# Fitting a nanobody to the ring-rich surface of MPT53

How do you grip a surface built largely of rings? This site on MPT53, a secreted antigen of *Mycobacterium tuberculosis*, presents tryptophans, prolines and a phenylalanine, with positive charges nearby. A binder has to cover the greasy parts while satisfying their polar neighbours. All structures and binding effects here were computed, and none was tested by experiment.

The target: DERLQFTATTLSGAPFDGASLQGKPAVLWFWTPWCPFCNAEAPSLSQVAAANPAVTFVGIATRADVGAMQSFVSKYNLNFTNLNDADGVIWARYNVPWQPAFVFYRADGTSTFVNNPTAAMSQDELSGRVAALTS

The starting nanobody: EVQLLESGGGEVQPGGSLRLSCAASGFTLSRYIMSWYRQAPGKQREWVSVISPKGNIAYAESVKGRFTISRDNAKNTLYLQMSSLRAEDTAVYYCARFDFGRPGLEIDSWGQGTLVTVKP

Co-folded model of the target and the binder:
């Protein structure tokens, strides 16, 4: 998938290579720290990611300063990789018009884009979509 | 001109109740995602509650079961009914409007805020 051919920096300052996700079940989650629906669904991201270690979760944050992004990660105990996309390069690569948004990658490289800016994704729906990535 | 005017803040005893209002002018409130935020002294502004045009509602965990967001479309006003108030609810409360413009949803308007103080 050409969209995974990017490099970035994590919110902890480490390098990240998008190509590392090729061939794996993965969830990309596009968020901002000020977005109400991102805040509302963040607890579900934390819980579902912890329950599904076979699936790689990567958060992709933009349109805020890095301190606010880091505070969001800490507030919701997001124990998966989150990328600093303050310049919006990865968001543009995926044509994400507004937050929150998800890309669900299957191991065969196919993906599903989910973008509902007017509601949080429920934990049950997120769990179901993640379970489908490994079946 | 878009304006948001909060009111209804004040001092209250623990366990008490207040209703905050956010009167909107210059736009139709029910066509926008509307939110409440709050900022306690020395802390970052934090999200409290949101209502979407279709009526989808969400709350921060710290206020679930105690706060209720609503709107009155005829009065073009957003409300936050707060009950079972605690000392940690002391903050300036702001309403915010989100623009559906591109790219991305962003807060494009804030009110000036209304202070809620929960006394010891």
């Amino acid at each position: 998938d050409e969209r995974l051919q990017f490099t970035a920096t994590t919110l902890s300052g480490a390098p990240f290579d998008g190509a590392s996700l090729q061939g794996k079940p993965a969830v990309l989650w596009f968020w901002t720290p000020w977005c109400p629906f991102c805040n509302a669904e963040a607890p579900s991201l934390s819980q579902v990611a912890a329950a599904n270690p076979a699936v790689t979760f990567v958060g992709i944050a933009t349109r805020a300063d890095v301190g606010a992004m880091q505070s969001f990660v800490s507030k919701y105990n997001l124990n998966f990789t989150n990328l600093n996309d303050a310049d919006g390069v990865i968001w543009a690569r995926y044509n994400v018009p507004w937050q929150p948004a998800f890309v669900f990658y299957r191991a065969d490289g196919t993906s599903t884009f989910v973008n509902n800016p007017t509601a949080a994704m429920s934990q049950d729906e997120l769990s179901g979509r993640v379970a489908a990535l490994t079946s | 001109e878009v304006q948001l005017l909060e009111s209804g803040g004040g001092e209250v005893q623990p366990g008490g109740s207040l209703r905050l209002s956010c009167a909107a002018s210059g736009f139709t409130l029910s066509r926008y995602i509307m939110s409440w935020y709050r900022q306690a002294p020395g802390k970052q502004r934090e999200w409290v509650s949101v209502i979407s045009p279709k009526g989808n509602i969400a709350y921060a965990e710290s206020v679930k079961g105690r706060f209720t967001i609503s709107r009155d479309n005829a009065k073009n006003t957003l409300y936050l009914q707060m009950s079972s108030l605690r000392a940690e609810d002391t903050a300036v409360y702001y309403c915010a409007r989100f623009d559906f413009g591109r790219p991305g949803l962003e807060i494009d308007s804030w009110g000036q805020g209304t202070l809620v103080t929960v006394k010891p």

Numbering runs sequentially along each chain, without an antibody scheme. Residues belong to the binder unless labelled as the target's, and the parent is the best design so far.

At the start, framework Y37 hydrogen-bonded to the backbone of target W34, E46 paired with target K75, and W47 lay against target P36, N39 and A40.

## 1. N56→R + G101→R + P103→R

In CDR2, N56 hydrogen-bonded to the backbone of target T118. In CDR3, G101 grazed target W98, and P103 grazed target R63 and P97. The call was that predicted binding fell sharply. No reliable pose emerged, so charge repulsion from target R63 was only a possible cause.

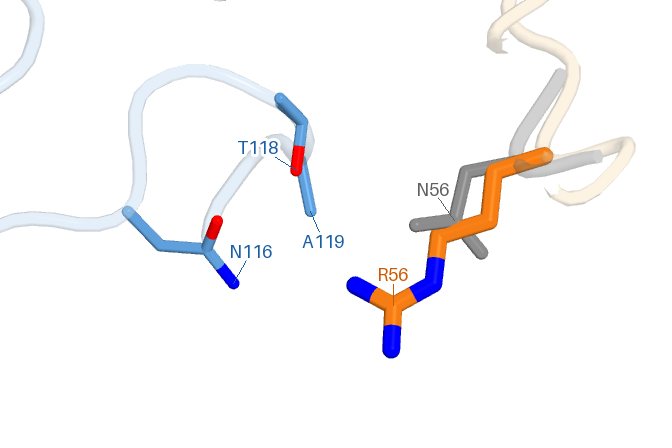
N56→R beside target N116, T118 and A119, with the old side chain gray, the new one orange and target residues blue. The close-ups each come from a single predicted structure, whose polar contacts are dashed; the description keeps to bonds found in a majority of the models.

## 2. A58→L + F98→H

A58 in CDR2 brushed target A40, while F98 in CDR3 rested on target W34 and P36. The variant was expected to bind about as well as the parent, which stayed. Leucine reached target F37 and A40, but histidine kept only target P36 and N56 lost its hydrogen bond. Gains and losses may have cancelled.

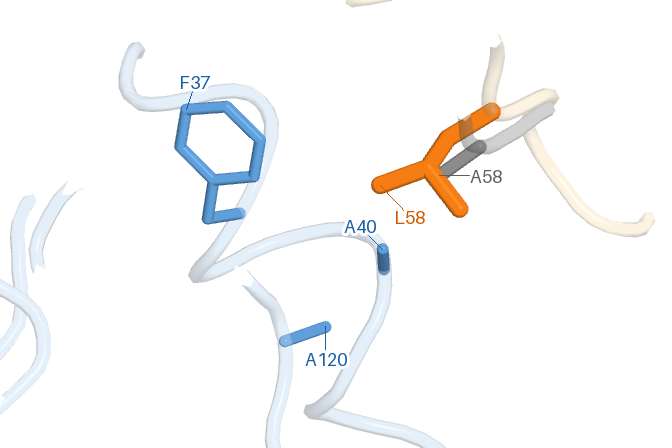
A58→L beside target F37, A40 and A120.

## 3. M34→I + N56→R + G101→R

M34 in CDR1 had no lasting contact, N56 bonded to target T118, and G101 skimmed target W98. Predicted affinity was essentially unaltered, and the parent stayed. Neither arginine found a firm partner, though a new backbone bond from G104 to target Q99 perhaps offset the one N56 lost.

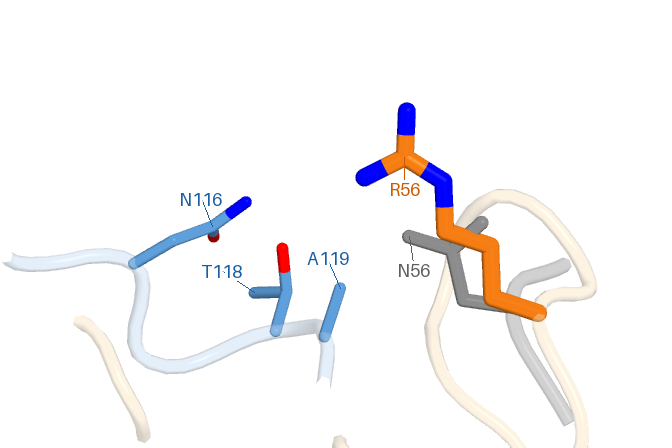
N56→R beside target N116, T118 and A119.

## 4. S52→T + A58→L + F98→H

S52 in CDR2 lightly touched target F37 and T118, and the other substitutions repeated trial 2. The variant showed a computed gain in affinity and became the parent. T52 and L58 both met target F37, while H98 sat on target P36. Only threonine distinguished this from trial 2, so in this background its extra methyl group probably improved packing against the phenyl ring.

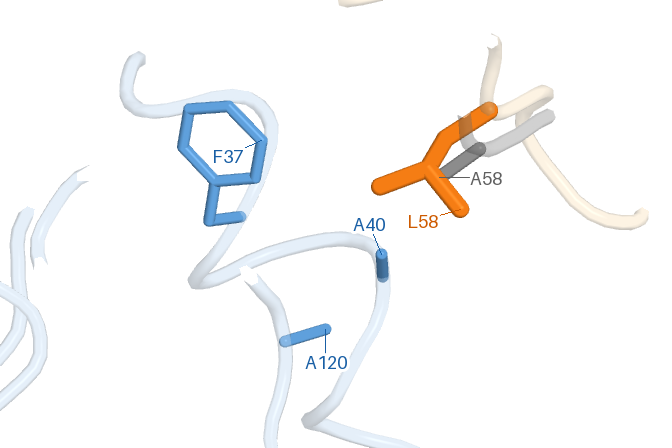
A58→L with target F37, A40 and A120.

## 5. L29→I + F100→L

Neither L29 in CDR1 nor F100 in CDR3 held a steady contact in this parent. The modelled verdict was beneficial, and both substitutions were carried forward. The new side chains also stayed off the target, although P103 settled against target W98. The contacts did not explain the gain; a shift in loop shape was one possibility.

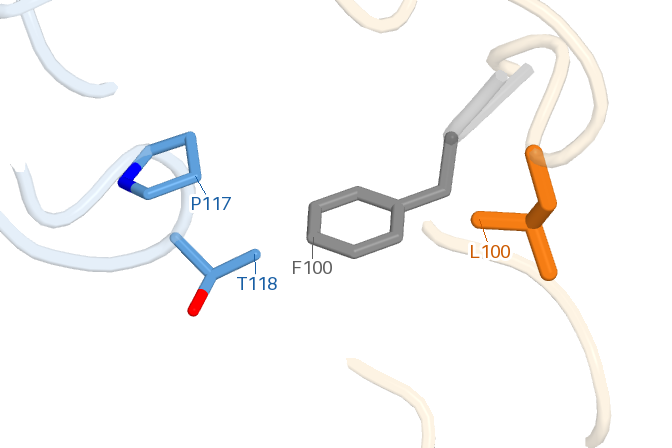
F100→L beside target P117 and T118.

## 6. L100→F + P103→E + E106→L

Within CDR3, L100 had no steady partner, P103 touched target W98, and E106 lay on target W34 while salt-bridging target R63. The substitutions left a far weaker predicted binder. F100 reached target W98, P117 and T118, and the E103 backbone bonded to target R63. L106 kept target W34 but could not pair charges, a loss that may have outweighed the added packing.

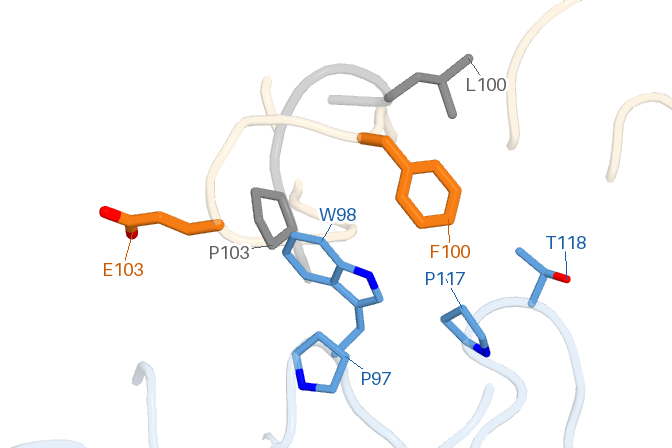
P103→E + L100→F beside target P97, W98, P117 and T118.

## 7. L100→F + E106→G

L100 was again unengaged, and E106 held target W34 and R63. The prediction was that binding went down. In a shifted pose, F100 met target W34, F37 and W98, while glycine gave up the salt bridge and most of its packing. New aromatic contacts apparently could not replace the glutamate, though phenylalanine may have carried its own cost.

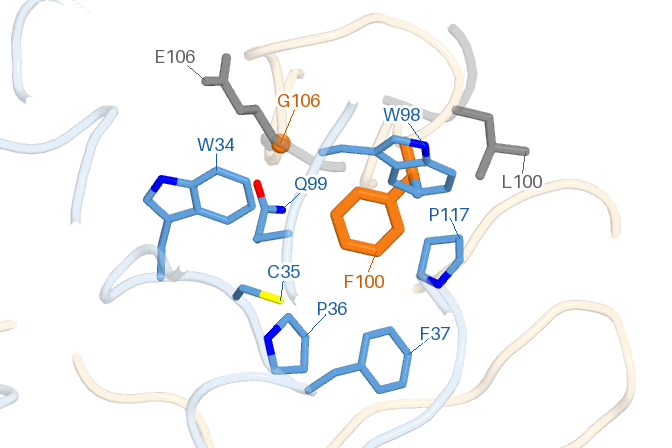
L100→F + E106→G near target W34, F37 and W98, with the old binder overlaid on the new pose.

## 8. S35→Y + T52→F + H98→L

S35 in CDR1 grazed target P36, H98 rested on that same proline, and T52 met target F37. The target was expected to be bound far less well than by the parent. The complex could not be placed with confidence. Large rings replacing small side chains may have crowded the interface.

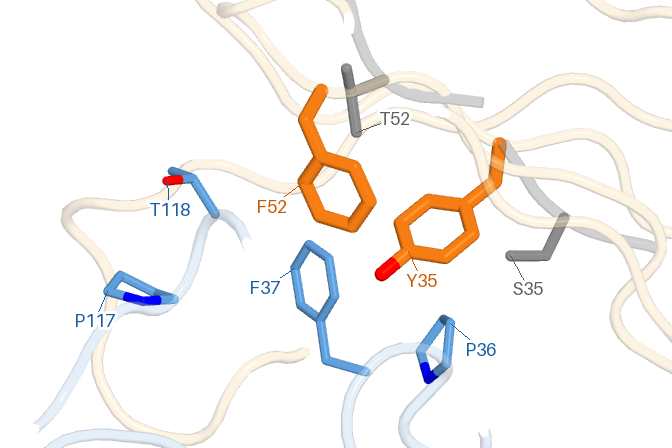
T52→F + S35→Y beside target P36, F37, P117 and T118.

## 9. D99→S + L105→F

In CDR3, D99 had no persistent contact, and L105 only skimmed target W34, W98, P117 and T118. Predicted affinity improved, making this the parent. F105 lay against target P117 and T118, while S99 remained unengaged. Aromatic rings pair well with proline, but removing the aspartate's charge could also have helped.

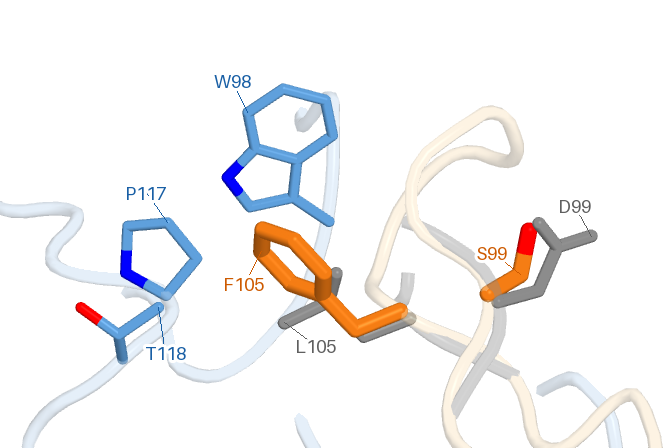
L105→F + D99→S beside target W98, P117 and T118.

## 10. P103→V + F105→S

P103 now brushed target R63, P97 and W98, and F105 covered target P117 and T118. The variant showed a computed loss in affinity. Valine reached target P97, but serine made only glancing contacts, and R102 came close to target R63. Lost hydrophobic cover and charge repulsion were both plausible causes.

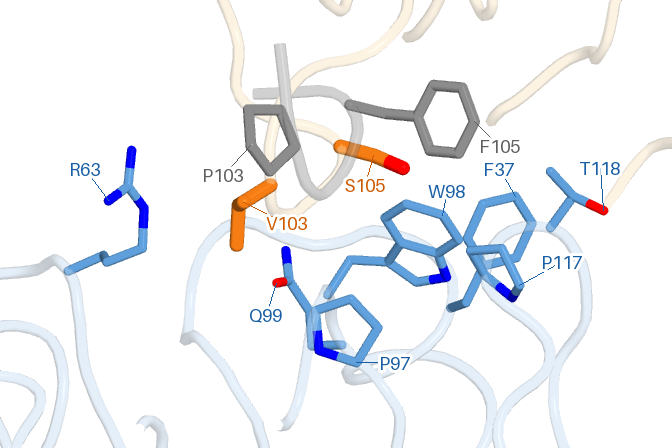
F105→S + P103→V beside target R63, P97, P117 and T118.

## 11. R31→K + F105→L

R31 in CDR1 had no stable partner, while F105 covered target P117 and T118. The modelled verdict was inconsequential, and the parent stayed. K31 remained unengaged, and leucine moved onto target F37. One greasy contact seemingly stood in for another.

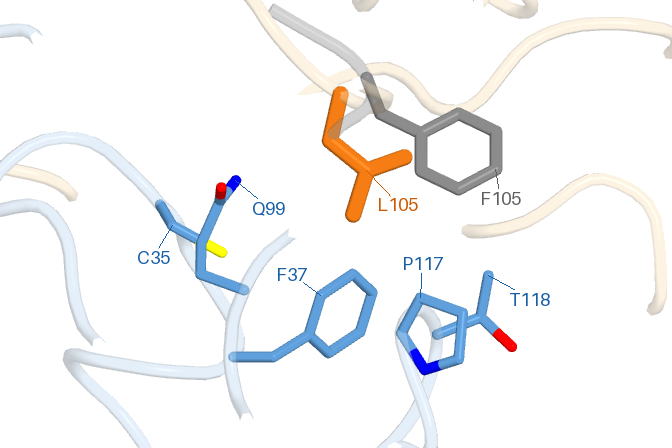
F105→L beside target F37, P117 and T118.

## 12. V50→Y + P103→I

V50 in CDR2 sat against target P36, and P103 grazed target R63, P97 and W98. This pair left a much weaker binder in the prediction. There was no trustworthy pose to inspect. Tyrosine may have been too bulky, or losing proline may have loosened CDR3.

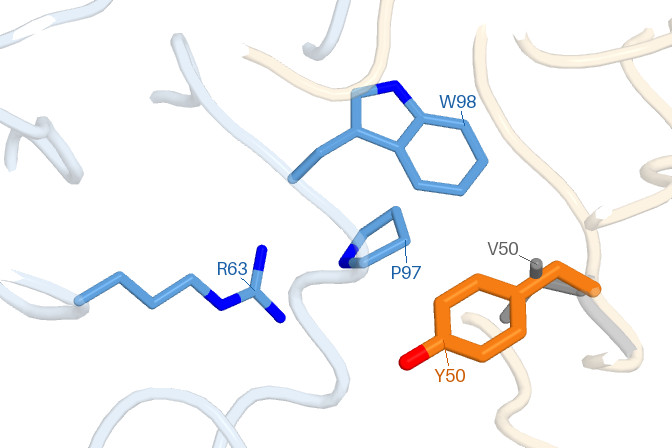
V50→Y with target R63, P97 and W98 drawn and the old binder overlaid on the new pose.

## 13. I29→L + F105→L

I29 made no steady contact, and F105 lay on target P117 and T118. Predicted binding was roughly flat, so the parent stayed. L105 touched target F37 and P117, again suggesting that an aromatic ring was optional here.

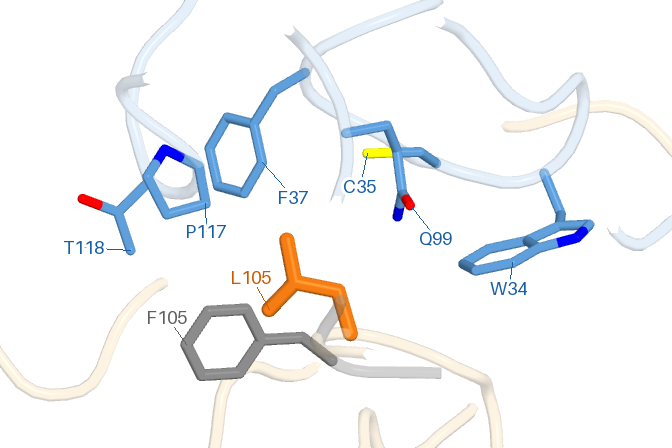
F105→L with target F37, Q99 and P117.

## 14. T52→S + L58→A + F105→L

T52 and L58 shared target F37, L58 also reached target A40, and F105 covered target P117 and T118. The variant was expected to bind far worse than the parent. S52 and A58 scarcely reached the target, while L105 met target W98 and P117. Since F105→L had been tolerated twice, trimming CDR2 was the likely cause.

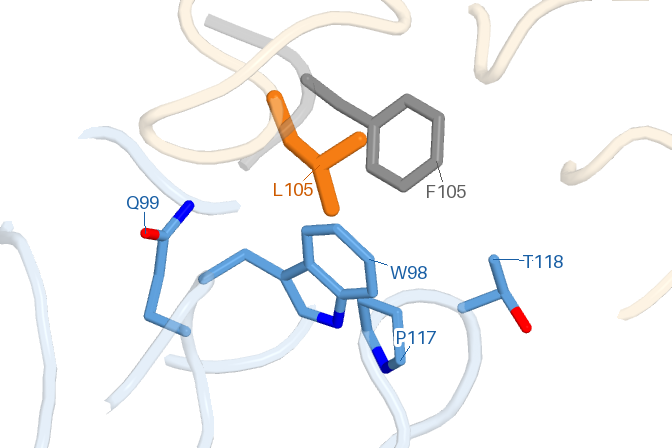
F105→L beside target W98, Q99, P117 and T118.

## 15. I29→L + L100→M

Neither I29 nor L100 engaged the target steadily. Computed affinity was about unchanged, and the parent stayed. The replacements were equally unengaged. The salt bridge from E106 to target R63 disappeared, however, suggesting that this bridge alone was not decisive.

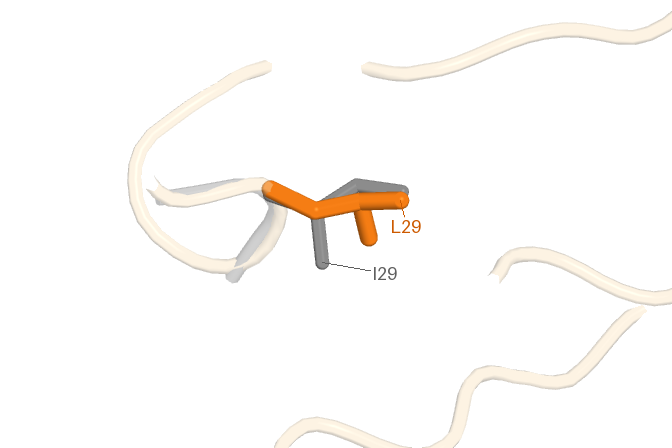
I29→L, with no target residue near enough to draw.

## 16. P103→Q + F105→L + E106→D

P103 skimmed target R63, P97 and W98, F105 covered target P117 and T118, and E106 held target W34 and R63. The variant showed a large predicted loss in affinity. Glutamine and aspartate kept their predecessors' contacts, L105 took over the backbone bond to target Q99 from G104, and T52 slipped off target F37. These shifts hardly explained so large a drop; altered loop geometry was a possibility.

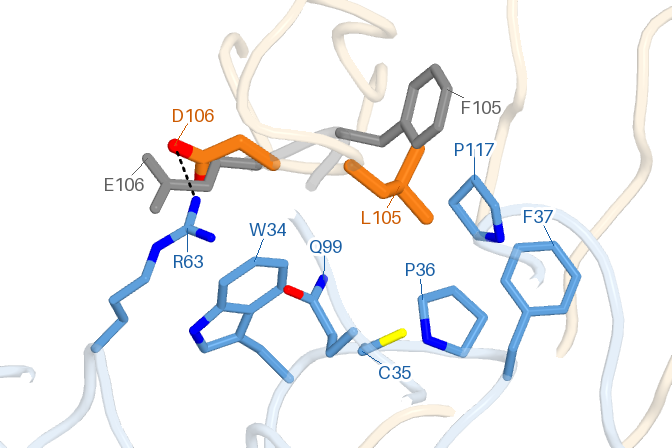
F105→L + E106→D beside target W34, F37, R63 and Q99.

## What this target wants

The best design came from trial 9 and carried L29→I + S52→T + A58→L + F98→H + D99→S + F100→L + L105→F. It was predicted to bind far better than the start, with moderate confidence in its interface.

Its sequence: EVQLLESGGGEVQPGGSLRLSCAASGFTISRYIMSWYRQAPGKQREWVSVITPKGNILYAESVKGRFTISRDNAKNTLYLQMSSLRAEDTAVYYCARHSLGRPGFEIDSWGQGTLVTVKP

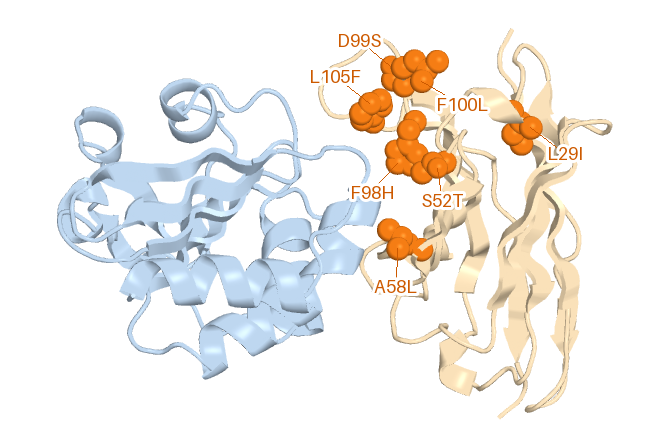
The final complex, with the target pale blue, the binder pale orange and side chains changed from the start as orange spheres.

The predictions favor close, moderately sized packing around target P36, F37 and A40, supplied by V50, T52, L58 and H98. Framework Y37, Q44, E46 and W47 also carried the interface, though they were never varied. In CDR3, the predictions favor phenylalanine or leucine at 105, leucine or methionine at 100, proline at 103, a backbone bond from G104 to target Q99, and glutamate at 106 beside target W34 and R63.

They argue against large rings at 35, 50 or 52, shrinking 52 and 58 together, serine at 105, and replacing P103 or E106. Each of those warnings came from combined substitutions, so the blame on any single position remains an inference.